# Side-chain chemistry at a minibinder interface with an Rrf2 family regulator

A surface that mixes leucines and phenylalanines with charged side chains and loop backbone poses a chemical problem: a binder has to cover the oily groups without leaving the polar ones short of partners. Here that surface belongs to an Rrf2 family transcriptional regulator from a Chitinophagaceae bacterium, and the binder is a helical miniprotein of 69 residues.

Target sequence: MFSKTCEYGLRACVFIAIKSEKGRKLGIQEIAKEIESPMYFTGKILQNLVKAKIISSAKGPNGGFFIPPDARDITLIKILEVLGCDSFFHQCALGLKDCSDNHPCPMHHEFKPFREGLLELLTNTTIQQLASDIRLGKGYITNLNIQKK

Starting binder sequence: DDDAEDFLEILLLLLEFLMDVSDKGYKRQIKRLFKQFQKFSKKQDSFFPFFKRFRFFKAFKRFRKRIRD

The two are predicted to dock like this:
């Protein structure tokens, strides 16, 4: 379940960001269909993202979910934090809470360079940057079904 | 045990997501990170047989094929 929350949440943010650059607000049914997630589960994810101010929502006949054009850049690590998917970066692979350079588990030093490299990539990549890259045709094979526009 | 499996599945999903939505610039970084992870997982096979679990193996093989292509 944790992996699906992260997968659907990241895919939803990318899809919304791409469509928001065209001025659209997206309904929950369209988002759920695009990311291939059950509508109720999609709704829970979107509500959490709105509460954390990652995305915006508007009510009414022209309402929906969107990312405002003047929104601050949103890093992938921030989205993972909001969705509760960032434990990877705060715990060792054995699940020990107090694993650190001062109290290393047997795997700490072997795993640290990988964890730090991934964290750097997720911290330096924004959803707006990804949306822009995909729109400009820099996108590649994807599971998001969004290059066919 | 279940937490460790979820942890590894999240990792593979993140790498697959990045391969799906990024340009060639991230592909080199993702390949380097994956190589480090393979090195790590091989050293831990005797202590962590869950690295050989069926679901992780399927996702791992799928991602490995994508990197090669």
């Amino acid at each position: 379940m944790f992996s699906k929350t992260c997968e659907y949440g990241l895919r939803a943010c990318v899809f919304i960001a791409i469509k928001s650059e065209k001025g659209r607000k997206l309904g929950i049914q369209e988002i759920a269909k695009e990311i291939e997630s059950p509508m109720y589960f999609t709704g829970k994810i979107l509500q959490n993202l709105v509460k954390a101010k990652i995305i915006s929502s508007a009510k009414g006949p022209n309402g929906g979910f969107f990312i405002p054009p003047d929104a601050r850049d949103i890093t992938l690590i921030k989205i993972l934090e909001v969705l509760g998917c960032d434990s990877f970066f705060h715990q060792c692979a054995l699940g020990l809470k107090d694993c650190s350079d001062n109290h290393p588990c047997p795997m700490h030093h072997e795993f640290k360079p990988f964890r730090e490299g991934l964290l750097e990539l997720l911290t330096n990549t924004t959803i707006q940057q990804l949306a822009s890259d995909i729109r400009l045709g820099k996108g590649y094979i994807t599971n998001l079904n969004i290059q066919k526009k | 045990d279940d937490d460790a499996e979820d942890f590894l599945e999240i990792l593979l999903l993140l790498l697959e997501f990045l391969m799906d939505v990024s340009d060639k610039g991230y592909k080199r970084q993702i390949k380097r990170l994956f190589k480090q992870f393979q090195k790590f997982s091989k050293k831990q096979d005797s202590f962590f047989p869950f690295f050989k679990r069926f679901r992780f193996f399927k996702a791992f093989k799928r991602f490995r094929k994508r990197i090669r292509d």

Every binding verdict, like every structure, comes from prediction rather than measurement. Each mutant is made from the incumbent, the best design so far, and is compared with it.

## The apolar face of helix 1

E9L/L18E ranks worse than the starting design. In that design, binder E9 only grazes target S3, while binder L18 rests against target L122. The mutant cannot be placed reliably, so its contacts are unknown. A carboxylate facing a leucine is a plausible cost, although the edits are not tested separately.

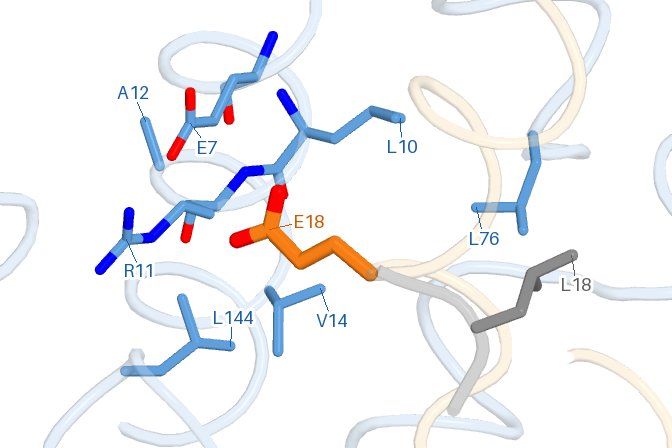
L18E, overlaid on the earlier design's pose near target L10, R11, V14 and L76, with the old side chain gray, the new one orange and target residues blue. Only one of the repeated predictions is pictured each time, with dashes for its possible hydrogen bonds; some don't hold up in repeat predictions, and the text doesn't count them.

L14S/K24Y underperforms in silico, and the starting design stays. Binder L14 lies against target L80, whereas K24, in helix 2, has no lasting partner. The model again settles on no dependable arrangement. Replacing leucine with small, polar serine may remove useful apolar packing, but a cost from K24Y cannot be excluded.

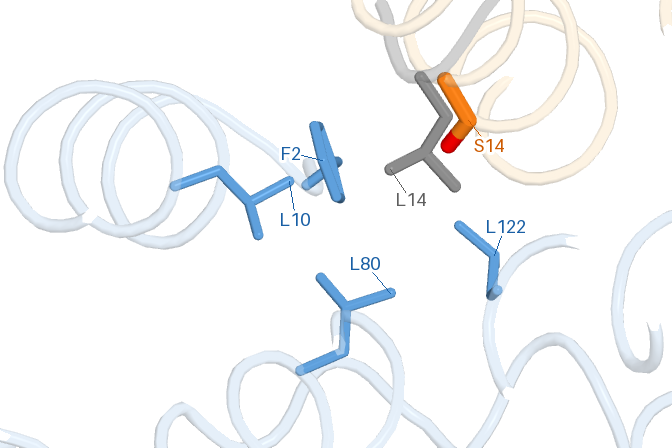
L14S with target F2, L10, L80 and L122.

## The connecting loop and its flanking helices

D23S/F37L is predicted to bind better and becomes the incumbent. In the binder's loop, D23 sits near the like charge of target D133. Serine instead forms a hydrogen bond with D133 and also touches target K138. In helix 2, L37 keeps the phenylalanine's contact with target F114. Relief of charge repulsion is the likeliest explanation, though it is not isolated and other contacts shift: binder L15 gains target F114, and binder Y26 loses its hydrogen bond to target T125.

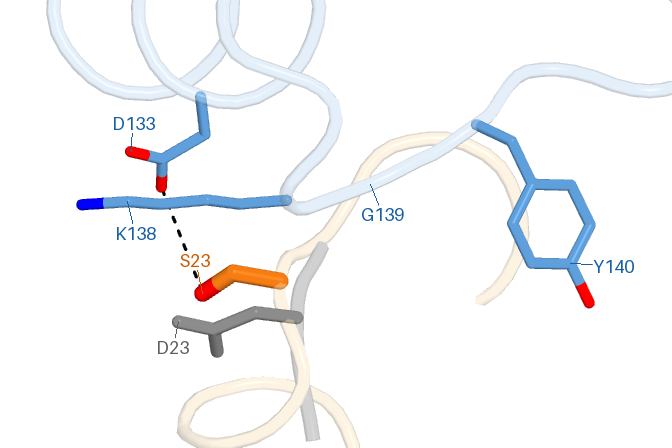
D23S with target D133, K138, G139 and Y140.

I10Y/F40I outperforms the incumbent in silico, and both edits are carried forward. Tyrosine at binder position 10, in helix 1, meets target F2 and S3 just as isoleucine does. In helix 2, the smaller I40 retains target E110 and F111 but gives up A93 and M107. These local contacts do not explain the gain. Repacking elsewhere may contribute, since binder I30 now reaches target L121 and binder K43 lies against target E110.

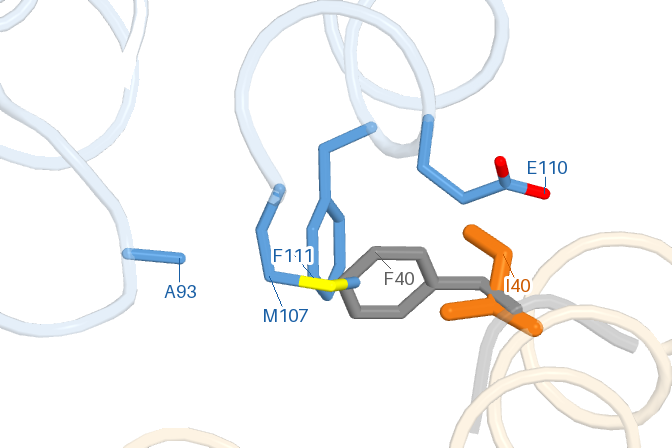
F40I with target A93, M107, E110 and F111.

## Along helix 1 and around target M107

With F7I/S22D, the design ranks far worse, and neither edit is kept. Binder F7 spans target M1, F88 and A93, whereas isoleucine reaches only F88. Loop position 22 makes only glancing contact as either serine or aspartate. Reduced coverage at position 7 could matter, as could the return of negative charge to the loop near target D133.

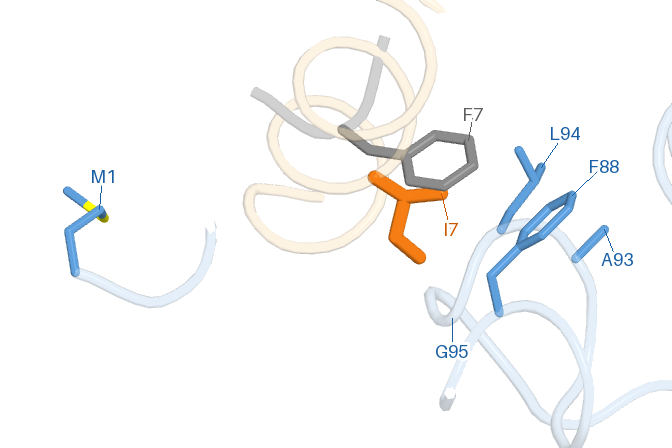
F7I with target M1, F88, A93 and L94.

F7Q/Q44H is more likely to bind, by the model, and takes over as incumbent. Binder Q7 exchanges the ring's contacts for one with target L94. In helix 2, H44 keeps target M107 and adds E110, a reasonable neighbor for a ring that can donate hydrogen bonds. Either edit may account for the improvement, but position 7 evidently need not be aromatic in this setting.

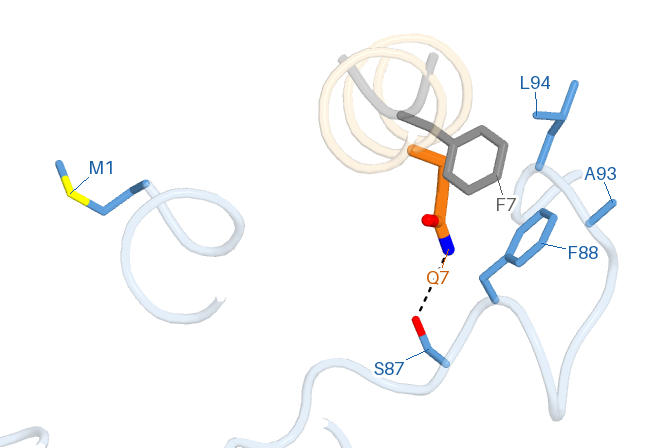
F7Q with target M1, F88, A93 and L94.

F17Y/F51L is predicted to bind worse and is set aside. Binder F17 contacts target L10, R11 and V14, and tyrosine loses L10. In helix 3, F51 covers target L94, M107 and F111, while leucine scarcely reaches M107. The added hydroxyl may suit its partly apolar surroundings poorly, and the smaller leucine may leave a hydrophobic patch uncovered.

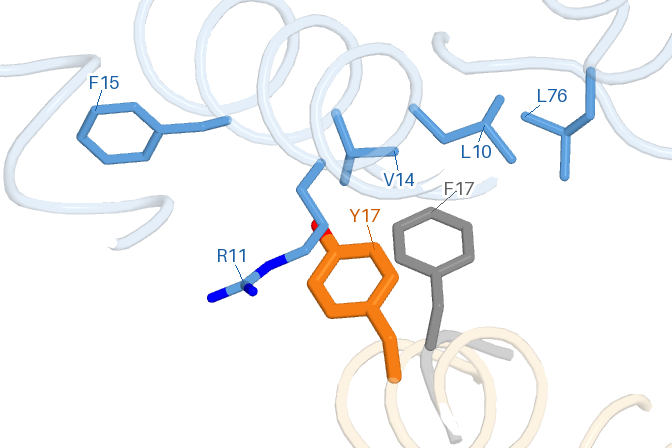
F17Y with target L10, R11, V14 and L76.

L13K ranks about level with the incumbent, which is retained. Leucine and lysine both merely brush target E7. The new positive charge forms no salt bridge with that glutamate, suggesting that this helix 1 position is peripheral in the current pose.

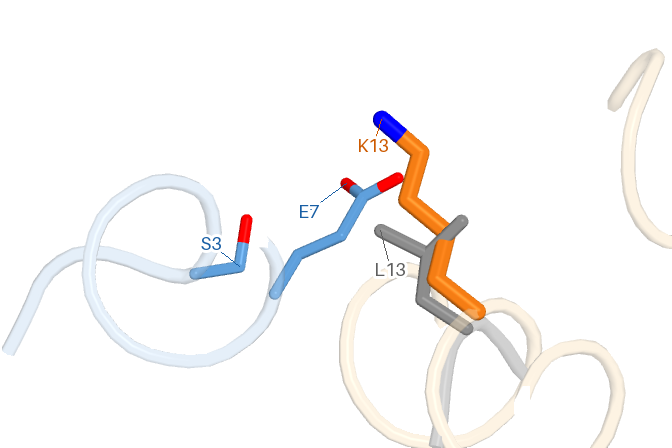
L13K with target S3 and E7.

The mutant Q7P/K24E underperforms in silico and is dropped. Binder position 7 moves from target L94 to M1, and neighboring binder L8 also loses L94. Position 24 remains without a steady partner. Proline lacks a backbone amide hydrogen and may disturb the start of helix 1, although the charge reversal could also contribute.

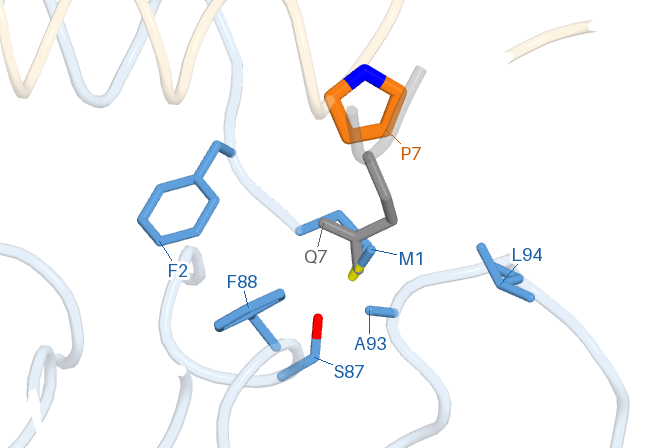
Q7P with target M1, F2, F88 and L94.

V21M/H44K ranks far worse, leaving the incumbent in place. At the end of helix 1, M21 keeps valine's contacts with target L130 and I134 and adds target V14. Binder K44 loses the histidine's contact with target E110 and hardly touches M107. Lysine thus fails to engage the glutamate despite its opposite charge. That loss, or crowding by the longer methionine, may explain the decline.

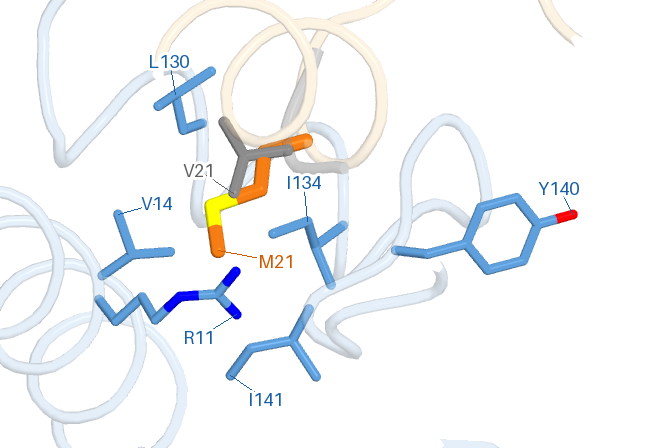
V21M with target V14, L130 and I134.

By the model, E16M/D20W is far less likely to bind, and it is discarded. Binder E16 has no consistent target contact, but D20 lies against target Y140 and L144 and shares a backbone hydrogen bond with Y140. No trustworthy pose emerges for the mutant. A bulky indole may be hard to accommodate where the two backbones approach so closely, though E16M is not cleared of a role.

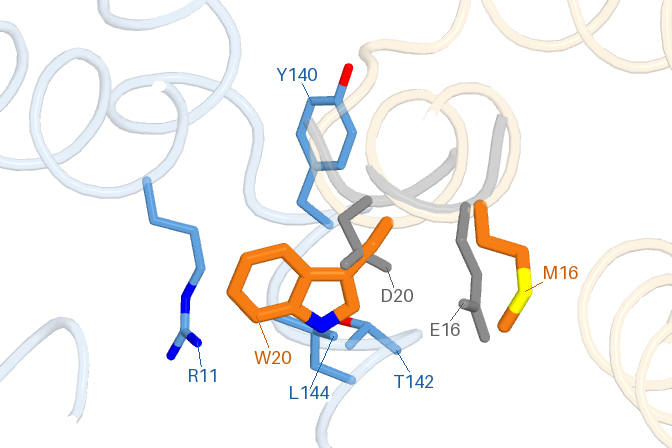
D20W and E16M with target R11, Y140, T142 and L144.

L8I/L18F is predicted to bind far worse, so both leucines stay. Binder L8 contacts target L94, whereas isoleucine only skims target F111. Binder F18 keeps target L122 and adds L76 and L121, but the backbone hydrogen bond between binder D20 and target Y140 disappears. The larger ring may displace this end of the helix, or the loss of L94 may dominate. Wider contact at one position does not ensure a better interface.

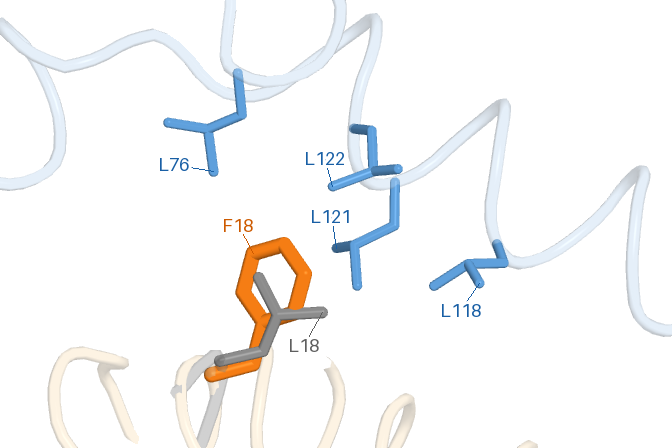
L18F with target L76, L118, L121 and L122.

F17V ranks better and becomes the incumbent. Binder V17 keeps target L10 and R11, releases V14, and gains F2 and E7. Elsewhere, binder Q7 forms a hydrogen bond with target Q91, and binder Y10 reaches target M1 and F88. Because the edit stands alone, the gain belongs to it, perhaps because a compact side chain lets helix 1 seat better than an aromatic ring does. The backbone bond from binder D20 to target Y140 is lost here too, so it appears dispensable.

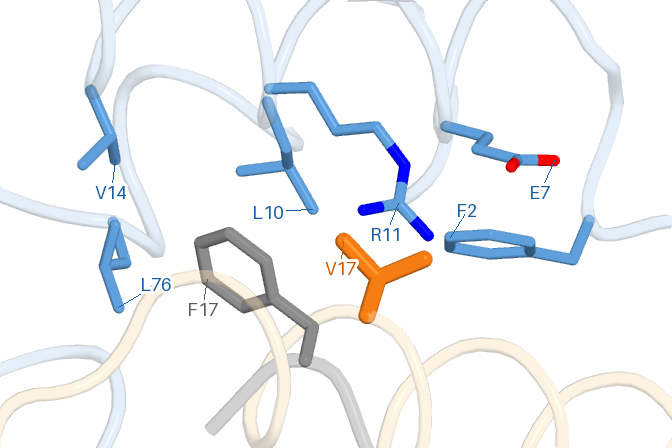
F17V with target F2, E7, L10, R11 and V14.

## The target's phenylalanine cluster and binder helix 2

L11A/L12I underperforms the incumbent in silico and is not adopted. Binder L11 touches target F88 and F114, while alanine keeps only F114. Position 12 has no steady contact in either form. The binder shifts, and its Q7, L8 and F50 all lose target L94. Position 11 probably needs more bulk than a methyl group to hold the helix in place.

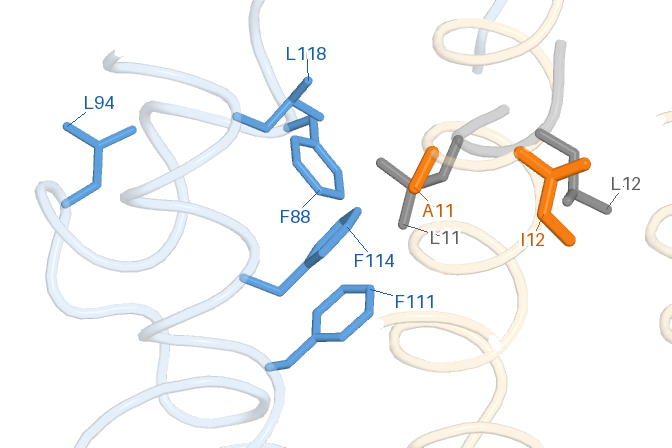
L11A and L12I with target F88, L94, F111 and F114.

For D1N/Y26Q, predicted binding is far worse, and the incumbent stands. Binder D1 contacts target L96, whereas asparagine only grazes target L94. In helix 2, Q26 keeps the tyrosine's partners, target L121, T125 and L130, though an amide may cover this largely apolar patch less well than a ring. Binder Q7 also loses its hydrogen bond to target Q91, and binder L8 and F50 leave L94, so the cost could arise at either site.

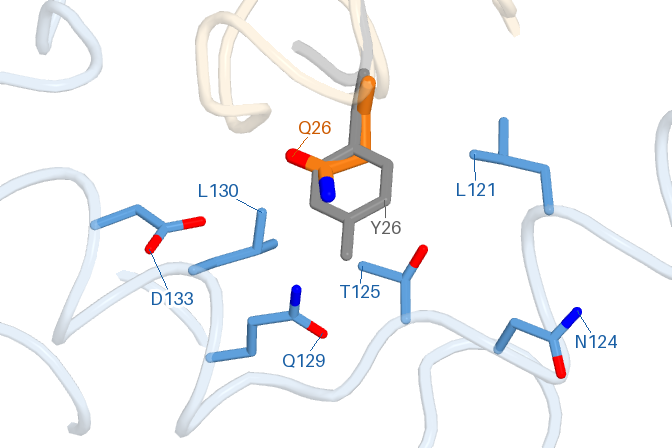
Y26Q with target L121, T125, Q129 and L130.

R32P ranks worse and is rejected. Neither arginine nor proline makes steady contact with the target, so contacts do not explain the result. Proline probably distorts or destabilizes helix 2 next to binder L33, which does face the target.

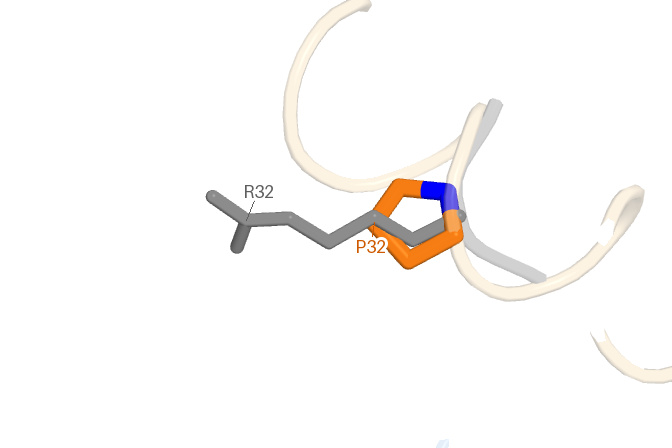
R32P, with no target residue near enough to be drawn.

L11I outperforms the incumbent in silico and is kept. Binder I11 retains target F88 and F114 and adds F111. Nearby, binder Q7 gains hydrogen bonds to the backbone of target C92 and L94, although some packing is lost, including that of binder L14 against target L80. Leucine and isoleucine are isomers, so the benefit probably lies in shape: branching nearer the backbone may fit the phenylalanines better while preserving the bulk that alanine lacks.

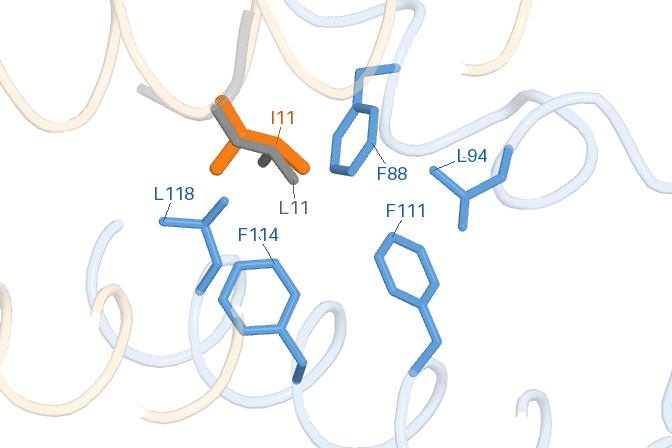
L11I with target F88, L94, F111 and F114.

## The assembled interface

The best design carries F7Q/I10Y/L11I/F17V/D23S/F37L/F40I/Q44H. It ranks far better than the start, and its interface is predicted with confidence.

Final binder sequence: DDDAEDQLEYILLLLEVLMDVSSKGYKRQIKRLFKQLQKISKKHDSFFPFFKRFRFFKAFKRFRKRIRD

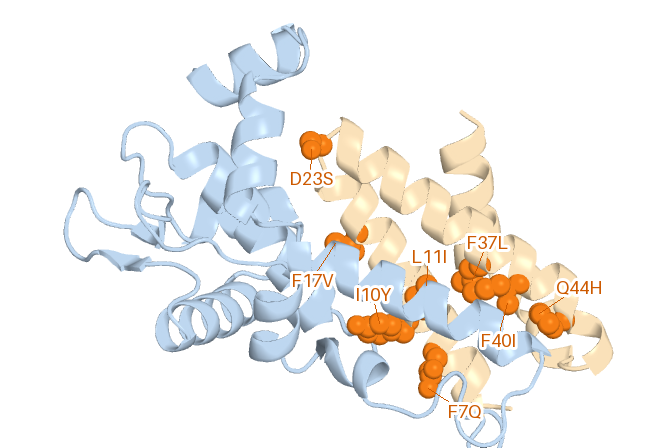
The whole final complex, with the target pale blue, the binder pale orange and side chains that differ from the start as orange spheres.

The predictions favor a hydrophobic core of well-fitted side chains. Single edits give the clearest evidence, supporting isoleucine at binder position 11 against target F88, F111 and F114, and compact valine at position 17 beside target L10 and R11. Paired edits and modelled contacts suggest keeping leucines at binder positions 8, 14 and 18, and aliphatic residues at 33 and 37 over target F114. They also support aromatic rings at binder position 10 by target F2, at 26 by target L121 and L130, and at 51 by target L94 and M107.

Around this core, the predictions favor polar groups with specific partners. Binder Q7 hydrogen-bonds to target Q91 and the adjoining loop backbone, binder S23 to target D133, and binder H44 to target E110. Binder D20 and K43 form salt bridges with target R11 and E110, respectively.

The model disfavors proline within the contacting helices. With less certainty, because these edits come in pairs, it also argues against negative charge in the loop near target D133, small or polar replacements in the core, lysine at binder position 44, and added bulk at binder positions 18, 20 and 21.